# Mutating a nanobody against a Methanobrevibacter protein

The target is a carboxypeptidase regulatory-like domain-containing protein from Methanobrevibacter.

Target sequence, possibly a single domain: MVKGSIIPSTPTVTRNISVSVTDGTTGIGSVDVVLEDADENQYTGKTGSAGGCTISNVPEGSYSVMASKTGYTVFTGNITVSEENTTLTITLTAE

Starting nanobody, numbered sequentially rather than by an antibody scheme: EVQLVESGGGLVQAGGSLRLSCAASGFTSRRSYNTWYRQAPGKEREWVAAIYITGDTDYADSVKGRFTISRDNSKNTVYLQMNSLKPEDTAVYYCNVEPFRRGGGYDNYWGQGTQVTVSS

In silico complex, binder last:
């Protein structure tokens, strides 16, 4: 820490979010997953064939969540990202 | 209130092209999940193309390589460029918009449709 000087920036704590999207039993690939904070910053991922993805470098804080894929009802929800909360589990329902 | 107006349909000979537009009004321009559907007389409505919030796209097998979906967020408009049209593409085309909503909730908006007729 530099004493007696103006701190030019505060480090932002970020987490990598492990996302899992299933239909209740089977992972769903190619799902578009979006996290958006109050300032409209977006952090995104797209699930692989097993239904998982990682959204990297997400600042700690509160987010609205949207997950979408053709043929499924859009999921909406929320997550608070913290050291203790870095997993996002989503179930999609077929239309 | 949100309104969606499709345009750009018409009569075209097989092999021709059309560009459909879906103009949205009544909400602030932002990223949305957008889909085109179509329905031929006597048939069930079927999904044609999607553009996700991220900008990724997806297409029904019957239109891959011929149709392109795109979005201009500054104009709140989604497009469907349809090339190499076939008589089987004859249908009423509908756009659907699901904007990102803070705090959850379900918003799903449909246009009134635009007729595309492809003659042999």
């Amino acid at each position: 820490m530099v004493k007696g000087s103006i701190i030019p920036s505060t480090p932002t704590v970020t987490r990598n979010i492990s996302v899992s999207v299933t239909d209740g039993t089977t992972g769903i690939g190619s799902v578009d997953v979006v996290l958006e904070d109050a300032d409209e910053n977006q952090y995104t991922g797209k699930t692989g064939s097993a239904g998982g993805c990682t959204i990297s470098n997400v600042p700690e804080g509160s987010y609205s969540v949207m997950a979408s894929k053709t043929g499924y009802t859009v999921f909406t929800g929320n997550i608070t990202v913290s050291e203790e909360n870095t997993t996002l589990t989503i179930t999609l329902t077929a239309e | 209130e949100v309104q969606l107006v499709e345009s750009g349909g018409g009569l075209v000979q097989a092999g021709g092209s059309l560009r459909l537009s879906c103009a949205a009004s009544g909400f602030t321009s932002r990223r949305s999940y957008n889909t085109w559907y179509r329905q031929a007389p006597g048939k069930e409505r079927e999904w044609v193309a999607a553009i996700y919030i991220t900008g990724d796209t997806d297409y029904a097998d019957s239109v891959k390589g011929r149709f392109t979906i795109s979005r201009d967020n500054s104009k709140n408009t989604v497009y469907l460029q349809m090339n190499s049209l076939k008589p089987e593409d004859t249908a009423v085309y509908y756009c659907n918009v699901e904007p990102f909503r803070r705090g959850g909730g379900y918003d799903n908006y449909w246009g009134q449709g635009t007729q595309v007729t492809v003659s042999s």

None of these binders was made or tested, so all structures and binding effects are predictions.

## E98H

With E98H, predicted binding got better. In the binder's CDR3, Glu98 had rested against the target's Val74. Histidine kept that contact, and the binder's Tyr33 gained one with the target's Met66. A largely neutral ring probably suited this hydrophobic patch better than a carboxylate. This variant became the template for further mutations.

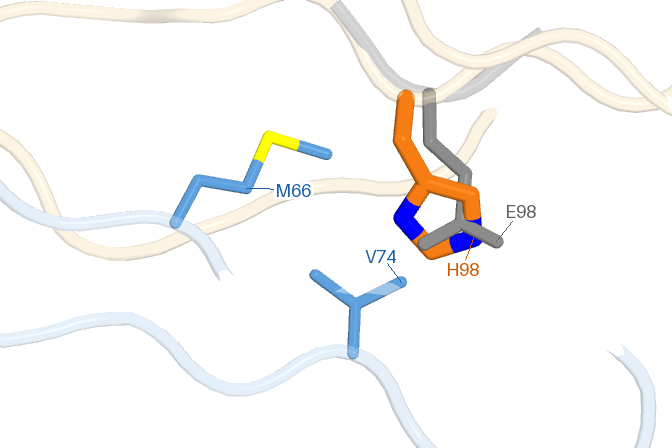
E98H beside the target's Met66 and Val74, with the old side chain in gray, the new one in orange and target residues in blue. Only one of the repeated predictions is pictured each time, with dashes for its possible hydrogen bonds; the text follows the consensus of the predictions, so the two can differ.

## R30E + Y52R + F100Y

When R30E + Y52R + F100Y was modeled, the complex was badly destabilized, and no reliable binding position emerged. The mutations reversed the charge in a CDR1 salt bridge to the target's Glu40, replaced a well-packed CDR2 ring with arginine, and added a hydroxyl near the target's Val34 and Met66. Any of these could have contributed. The template was kept.

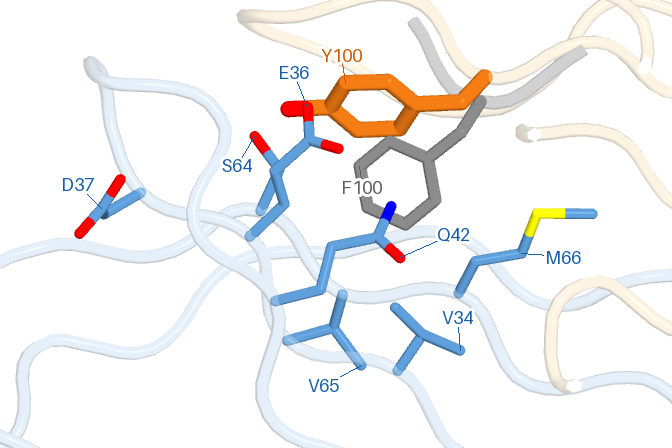
F100Y laid onto the template's pose, near the target's Val34, Glu36, Ser64 and Met66.

## Y52F + T57I

The Y52F + T57I mutant looked like an improvement in the predictions. In CDR2, Tyr52 had lain against the target's Asp32, Ser68 and Lys69 and hydrogen-bonded to the Thr70 backbone. Phenylalanine lost that bond but nestled against all of these residues, suggesting that the ring mattered more than its hydroxyl. Binder position 57 had no consistent target contact before or after, though a contribution could not be excluded. Both mutations entered the template.

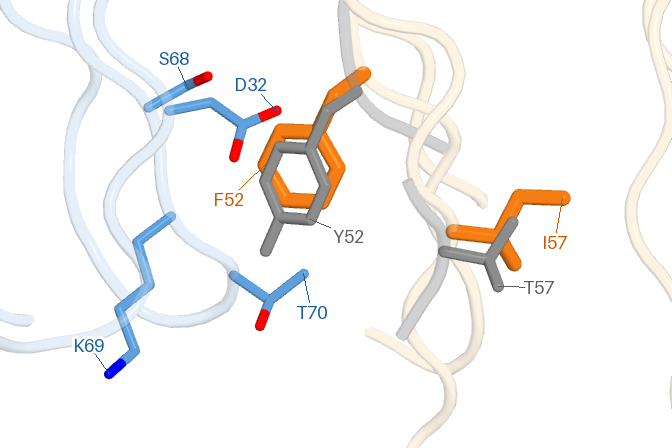
Y52F + T57I with the target's Asp32, Ser68, Lys69 and Thr70.

## H98Y + F100L

After H98Y + F100L, the binder was expected to bind about as before. In CDR3, Tyr98 kept the target's Val74 but lost histidine's contact with Met66. Leu100 covered most of phenylalanine's patch, missing only Val65. Meanwhile, the backbone of the binder's Arg101 gained a hydrogen bond to the target's Ser64, perhaps offsetting the lost packing. Neither mutation was kept.

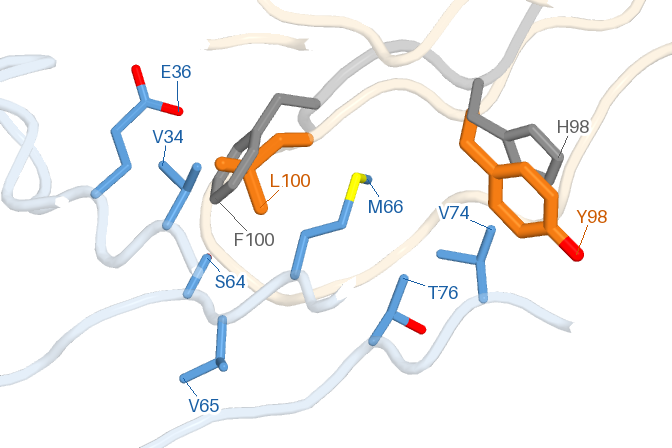
H98Y + F100L near the target's Val34, Val65, Met66 and Val74.

## F52L + T54V + Y106M

In the F52L + T54V + Y106M variant, predicted recognition of the target was far poorer than in the template. Leu52 reached only the target's Asp32, giving up Ser68, Lys69 and Thr70. Val54, lacking threonine's hydroxyl, lost the hydrogen bond to Asp32 and touched only Thr44.

In CDR3, Met106 lost tyrosine's faint contact with the target, and His98 no longer reached the target's Met66. The weakened CDR2 contacts seemed the likeliest cause, and the variant was dropped.

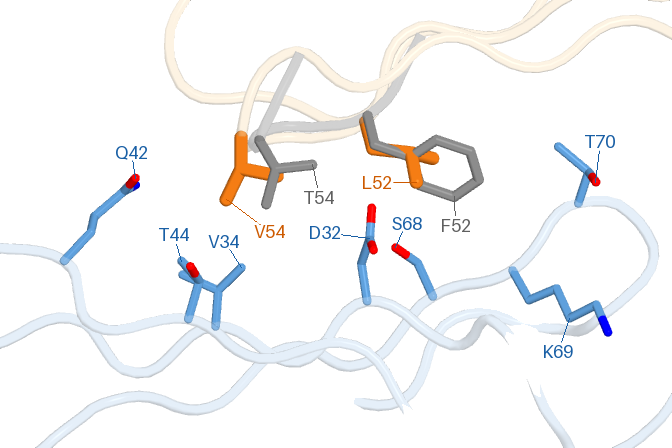
F52L and T54V near the target's Asp32, Thr44, Ser68, Lys69 and Thr70.

## D56N + H98F + R102H

As for D56N + H98F + R102H, modeled binding improved. In CDR2, Asp56 had formed a salt bridge with the target's Lys46 but sat close to the like-charged Asp32. Asparagine traded that bridge for a hydrogen bond to Asp32, presumably relieving the repulsion.

In CDR3, Phe98 extended histidine's packing from the target's Met66 and Val74 to Thr76. Arg102 had touched the target's Asp37 and Ala38 and bonded to the Glu36 backbone. His102 bonded to Glu36 through its own backbone and spread across Glu36, Asp37, Ala38, Tyr63 and Ser64. The binder's Tyr106 also gained a hydrogen bond to Ser64. The credit could not be divided, and all three mutations joined the template.

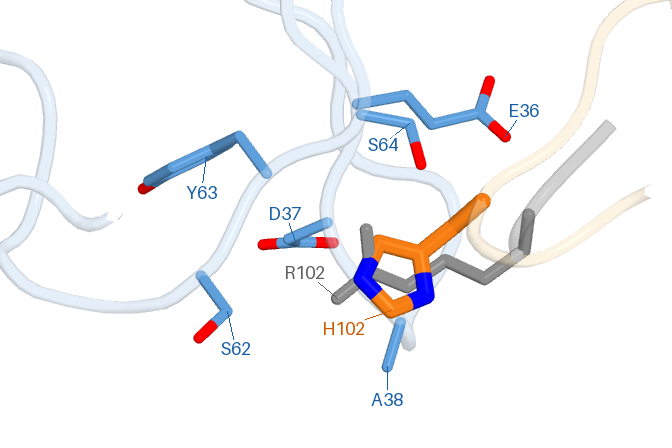
R102H among the target's Glu36, Asp37, Ala38, Tyr63 and Ser64.

## F98M

Modeling F98M gave a less stable complex. Methionine touched only the target's Val74, losing Met66 and Thr76. The binder's His102 also lost its backbone bond to the target's Glu36 and its contact with Tyr63, while Tyr106 lost its bond to Ser64. This single change suggested that the rigid ring both covered the patch and helped hold CDR3 in shape. Phe98 stayed.

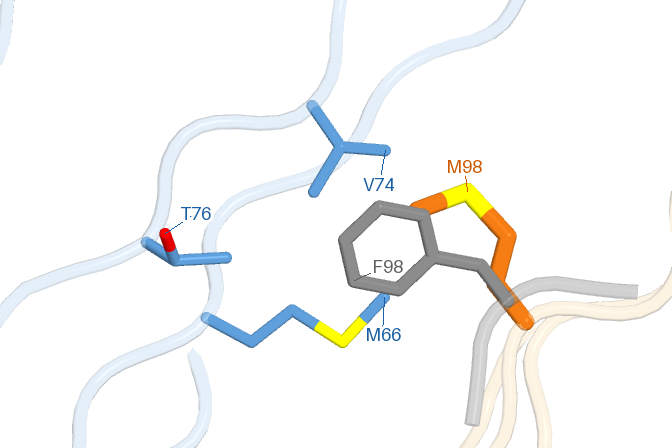
F98M beside the target's Met66, Val74 and Thr76.

## Y33D + F98W

Honestly, Y33D + F98W looked like a big step backward in the models. In CDR1, Asp33 hydrogen-bonded to the target's Ser68 but lost tyrosine's contact with Val74 and put a charge against Met66. The bulkier Trp98 reached Thr73 instead of Met66. The binder's Phe52 and His102 lost contacts too. The hydrophobic patch was probably less well matched, and the template stood.

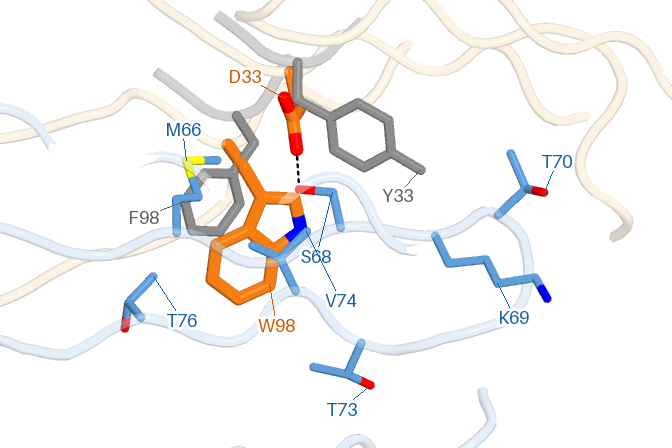
Y33D + F98W around the target's Met66, Ser68, Thr73, Val74 and Thr76.

## R31Y + Y33F

After R31Y + Y33F, the binder was predicted to bind much more loosely. In CDR1, Arg31 had formed salt bridges with the target's Glu36 and Glu40 and bonded to the Glu40 backbone. Tyrosine retained only the contact with Gln42, whereas Phe33 kept the same partners as Tyr33.

The binder also shifted, its Tyr37 and Asp58 losing their packing against the target's Glu95 and Thr70, respectively. The missing positive charge was the likelier culprit, though it was not isolated. Both mutations were discarded.

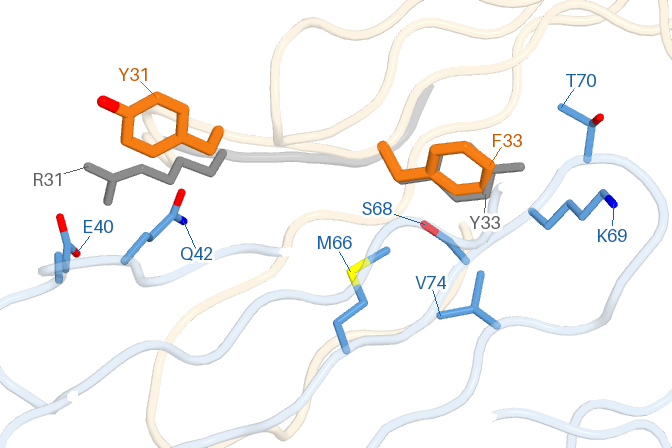
R31Y + Y33F with the target's Glu40, Gln42, Met66, Ser68 and Val74.

## R30S

In the R30S variant, computed recognition was about equal to the template's. Serine gave up arginine's salt bridge to the target's Glu40 and made no lasting contact. However, the binder's Arg31 settled against Glu40, and His102 gained a bond to the target's Glu36 backbone. The Arg30 bridge thus appeared dispensable, perhaps because its neighbor already paired with that acid. The template kept Arg30.

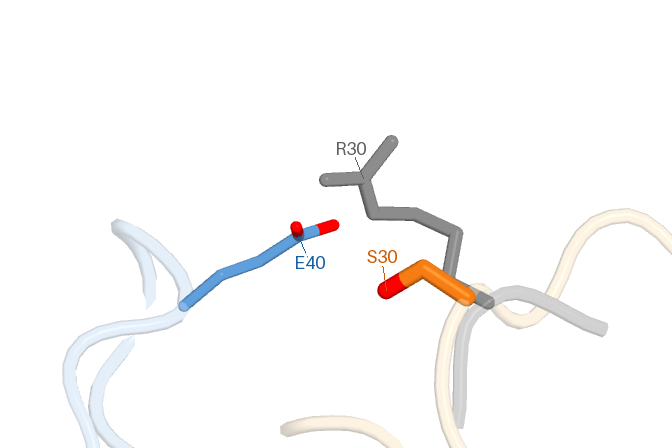
R30S beside the target's Glu40.

## R30V + D58F

When it came to R30V + D58F, predicted binding got far worse, with no dependable placement of the binder. Valine could not bridge to the target's Glu40, and phenylalanine could not reproduce the hydrogen bond from Asp58, in CDR2, to the target's Thr70. Since serine had been tolerated at position 30, suspicion fell on D58F, though valine might have behaved differently. Neither was adopted.

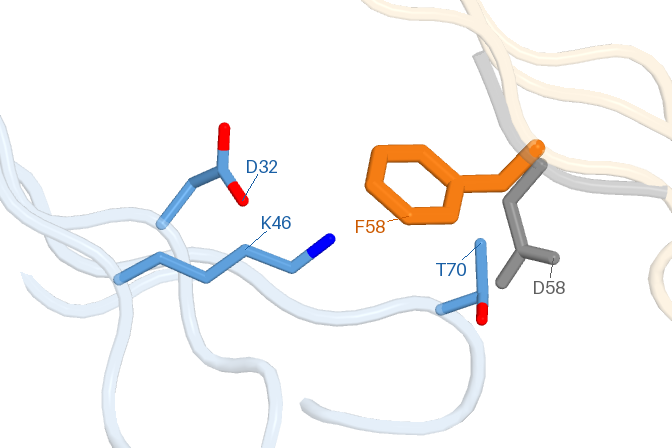
D58F laid onto the template's pose, near the target's Asp32, Lys46 and Thr70.

## R31I + T54Y

When R31I + T54Y was modeled, the complex was strongly destabilized, and its arrangement became uncertain. Isoleucine removed the charge facing the target's Glu36 and Glu40. Tyrosine put a large ring where a small threonine had fitted against the target's Asp32 and Thr44. Either could have been damaging, and the template was unchanged.

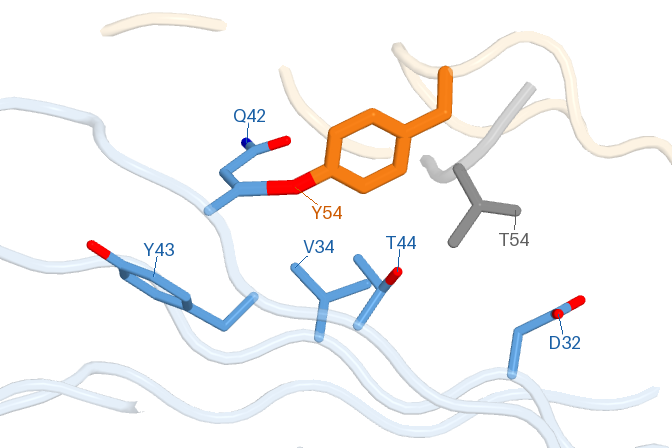
T54Y near the target's Asp32, Val34, Gln42 and Thr44.

## F100Y + R101Q

The F100Y + R101Q mutant looked like a step backward for predicted binding. Tyr100 added hydrogen bonds to the target's backbone at Glu36 and Ser64 but lost Val65. Position 101 only grazed the target, as arginine or glutamine.

The binder's His102 exchanged its packing and backbone bond with Glu36 for other hydrogen bonds, and Tyr37 lost its packing against the target's Glu95. The new polar contacts apparently did not make up for these losses, and the variant was set aside.

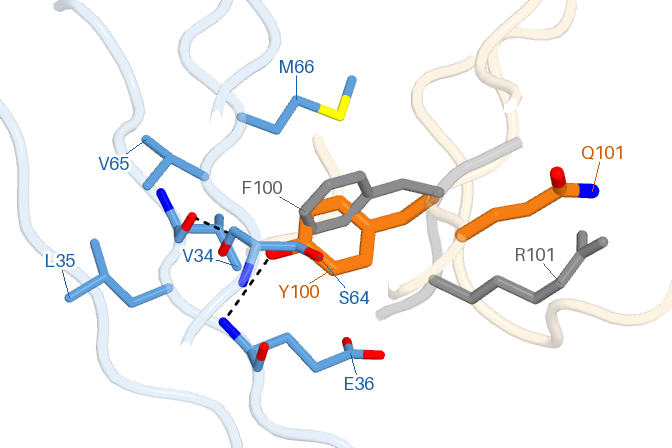
F100Y + R101Q near the target's Val34, Glu36, Ser64, Val65 and Met66.

## I53Y + Y106T

After I53Y + Y106T, expected binding was far weaker, and the model offered no trustworthy complex. In CDR2, Ile53 had fitted against the target's Val34 and Met66, where tyrosine may have been too large. Threonine was probably too short to replace Tyr106's bond to the target's Ser64 and contact with Thr76. The template remained.

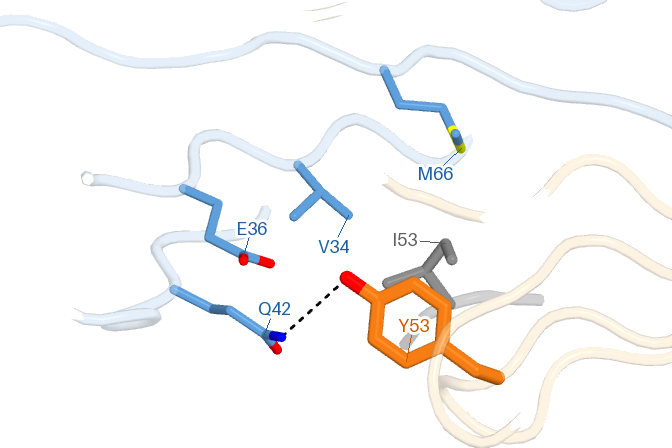
I53Y near the target's Val34, Glu36, Gln42 and Met66.

## T54R + F100W

In the T54R + F100W variant, modeled recognition was far poorer, and the binder's position could not be established. Arginine might have seemed a good partner for the target's Asp32, but it is much longer than threonine. Tryptophan added bulk over the target's Val34 and Met66. Crowding at either site was plausible, and neither mutation was retained.

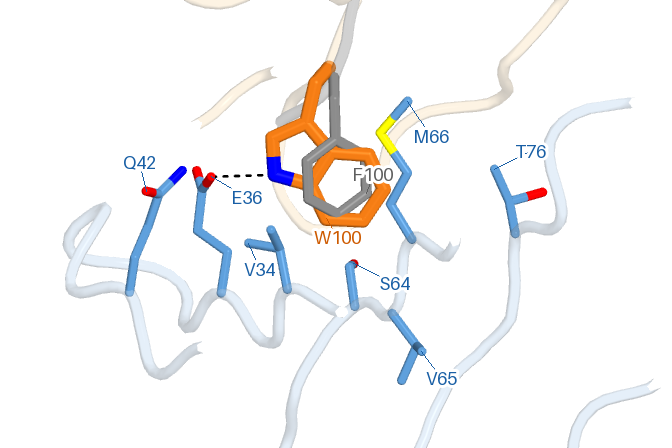
F100W near the target's Val34, Glu36, Ser64, Val65 and Met66.

## I53Y + D58N + F98Y

With I53Y + D58N + F98Y, predicted binding got much worse, again without a credible arrangement. Tyrosines replaced nonpolar side chains on either side of the target's Met66, and asparagine neutralized the binder's partner for Thr70. The recurrence of I53Y made it a suspect without proving it responsible. The template stayed.

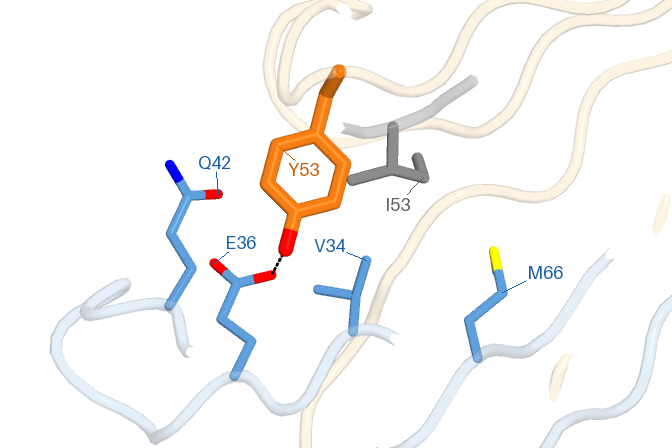
I53Y with the target's Val34, Glu36, Gln42 and Met66.

## The final design

The best design was the D56N + H98F + R102H variant, which differed from the start by Y52F + D56N + T57I + E98F + R102H. Its interface was modeled with confidence, and its predicted binding was far better than the starting nanobody's.

Final sequence: EVQLVESGGGLVQAGGSLRLSCAASGFTSRRSYNTWYRQAPGKEREWVAAIFITGNIDYADSVKGRFTISRDNSKNTVYLQMNSLKPEDTAVYYCNVFPFRHGGGYDNYWGQGTQVTVSS

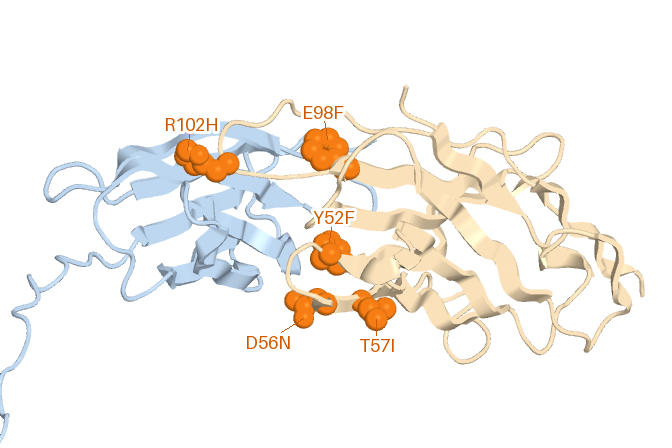
The final complex, with the target in pale blue, the binder in pale orange and the side chains that differ from the start as orange spheres.

## What this target wants

The predictions favored hydrophobic cover over the target's Val34, Met66 and Val74, supplied by the binder's Tyr33, Ile53, Phe98 and Phe100. The clearest evidence was at position 98, where single mutations favored histidine over glutamate and phenylalanine over methionine. Another ring, the binder's Phe52, suited the target's Ser68 to Thr70 stretch.

Around that core, the models favored matched polar partners: Arg31 for the target's Glu36 and Glu40, small neutral Thr54 and Asn56 for its Asp32, and Asp58 for its Thr70. The binder's His102 and Tyr106 covered the area around the target's Ser64, while Arg30 could give way to serine.

The predictions argued against losing the charge at binder position 31, putting an acid on the hydrophobic patch, replacing the ring at 52, or adding bulk at 53, 54, 58 or 100. Most of these warnings came from combined mutations, so they are less certain for any one position.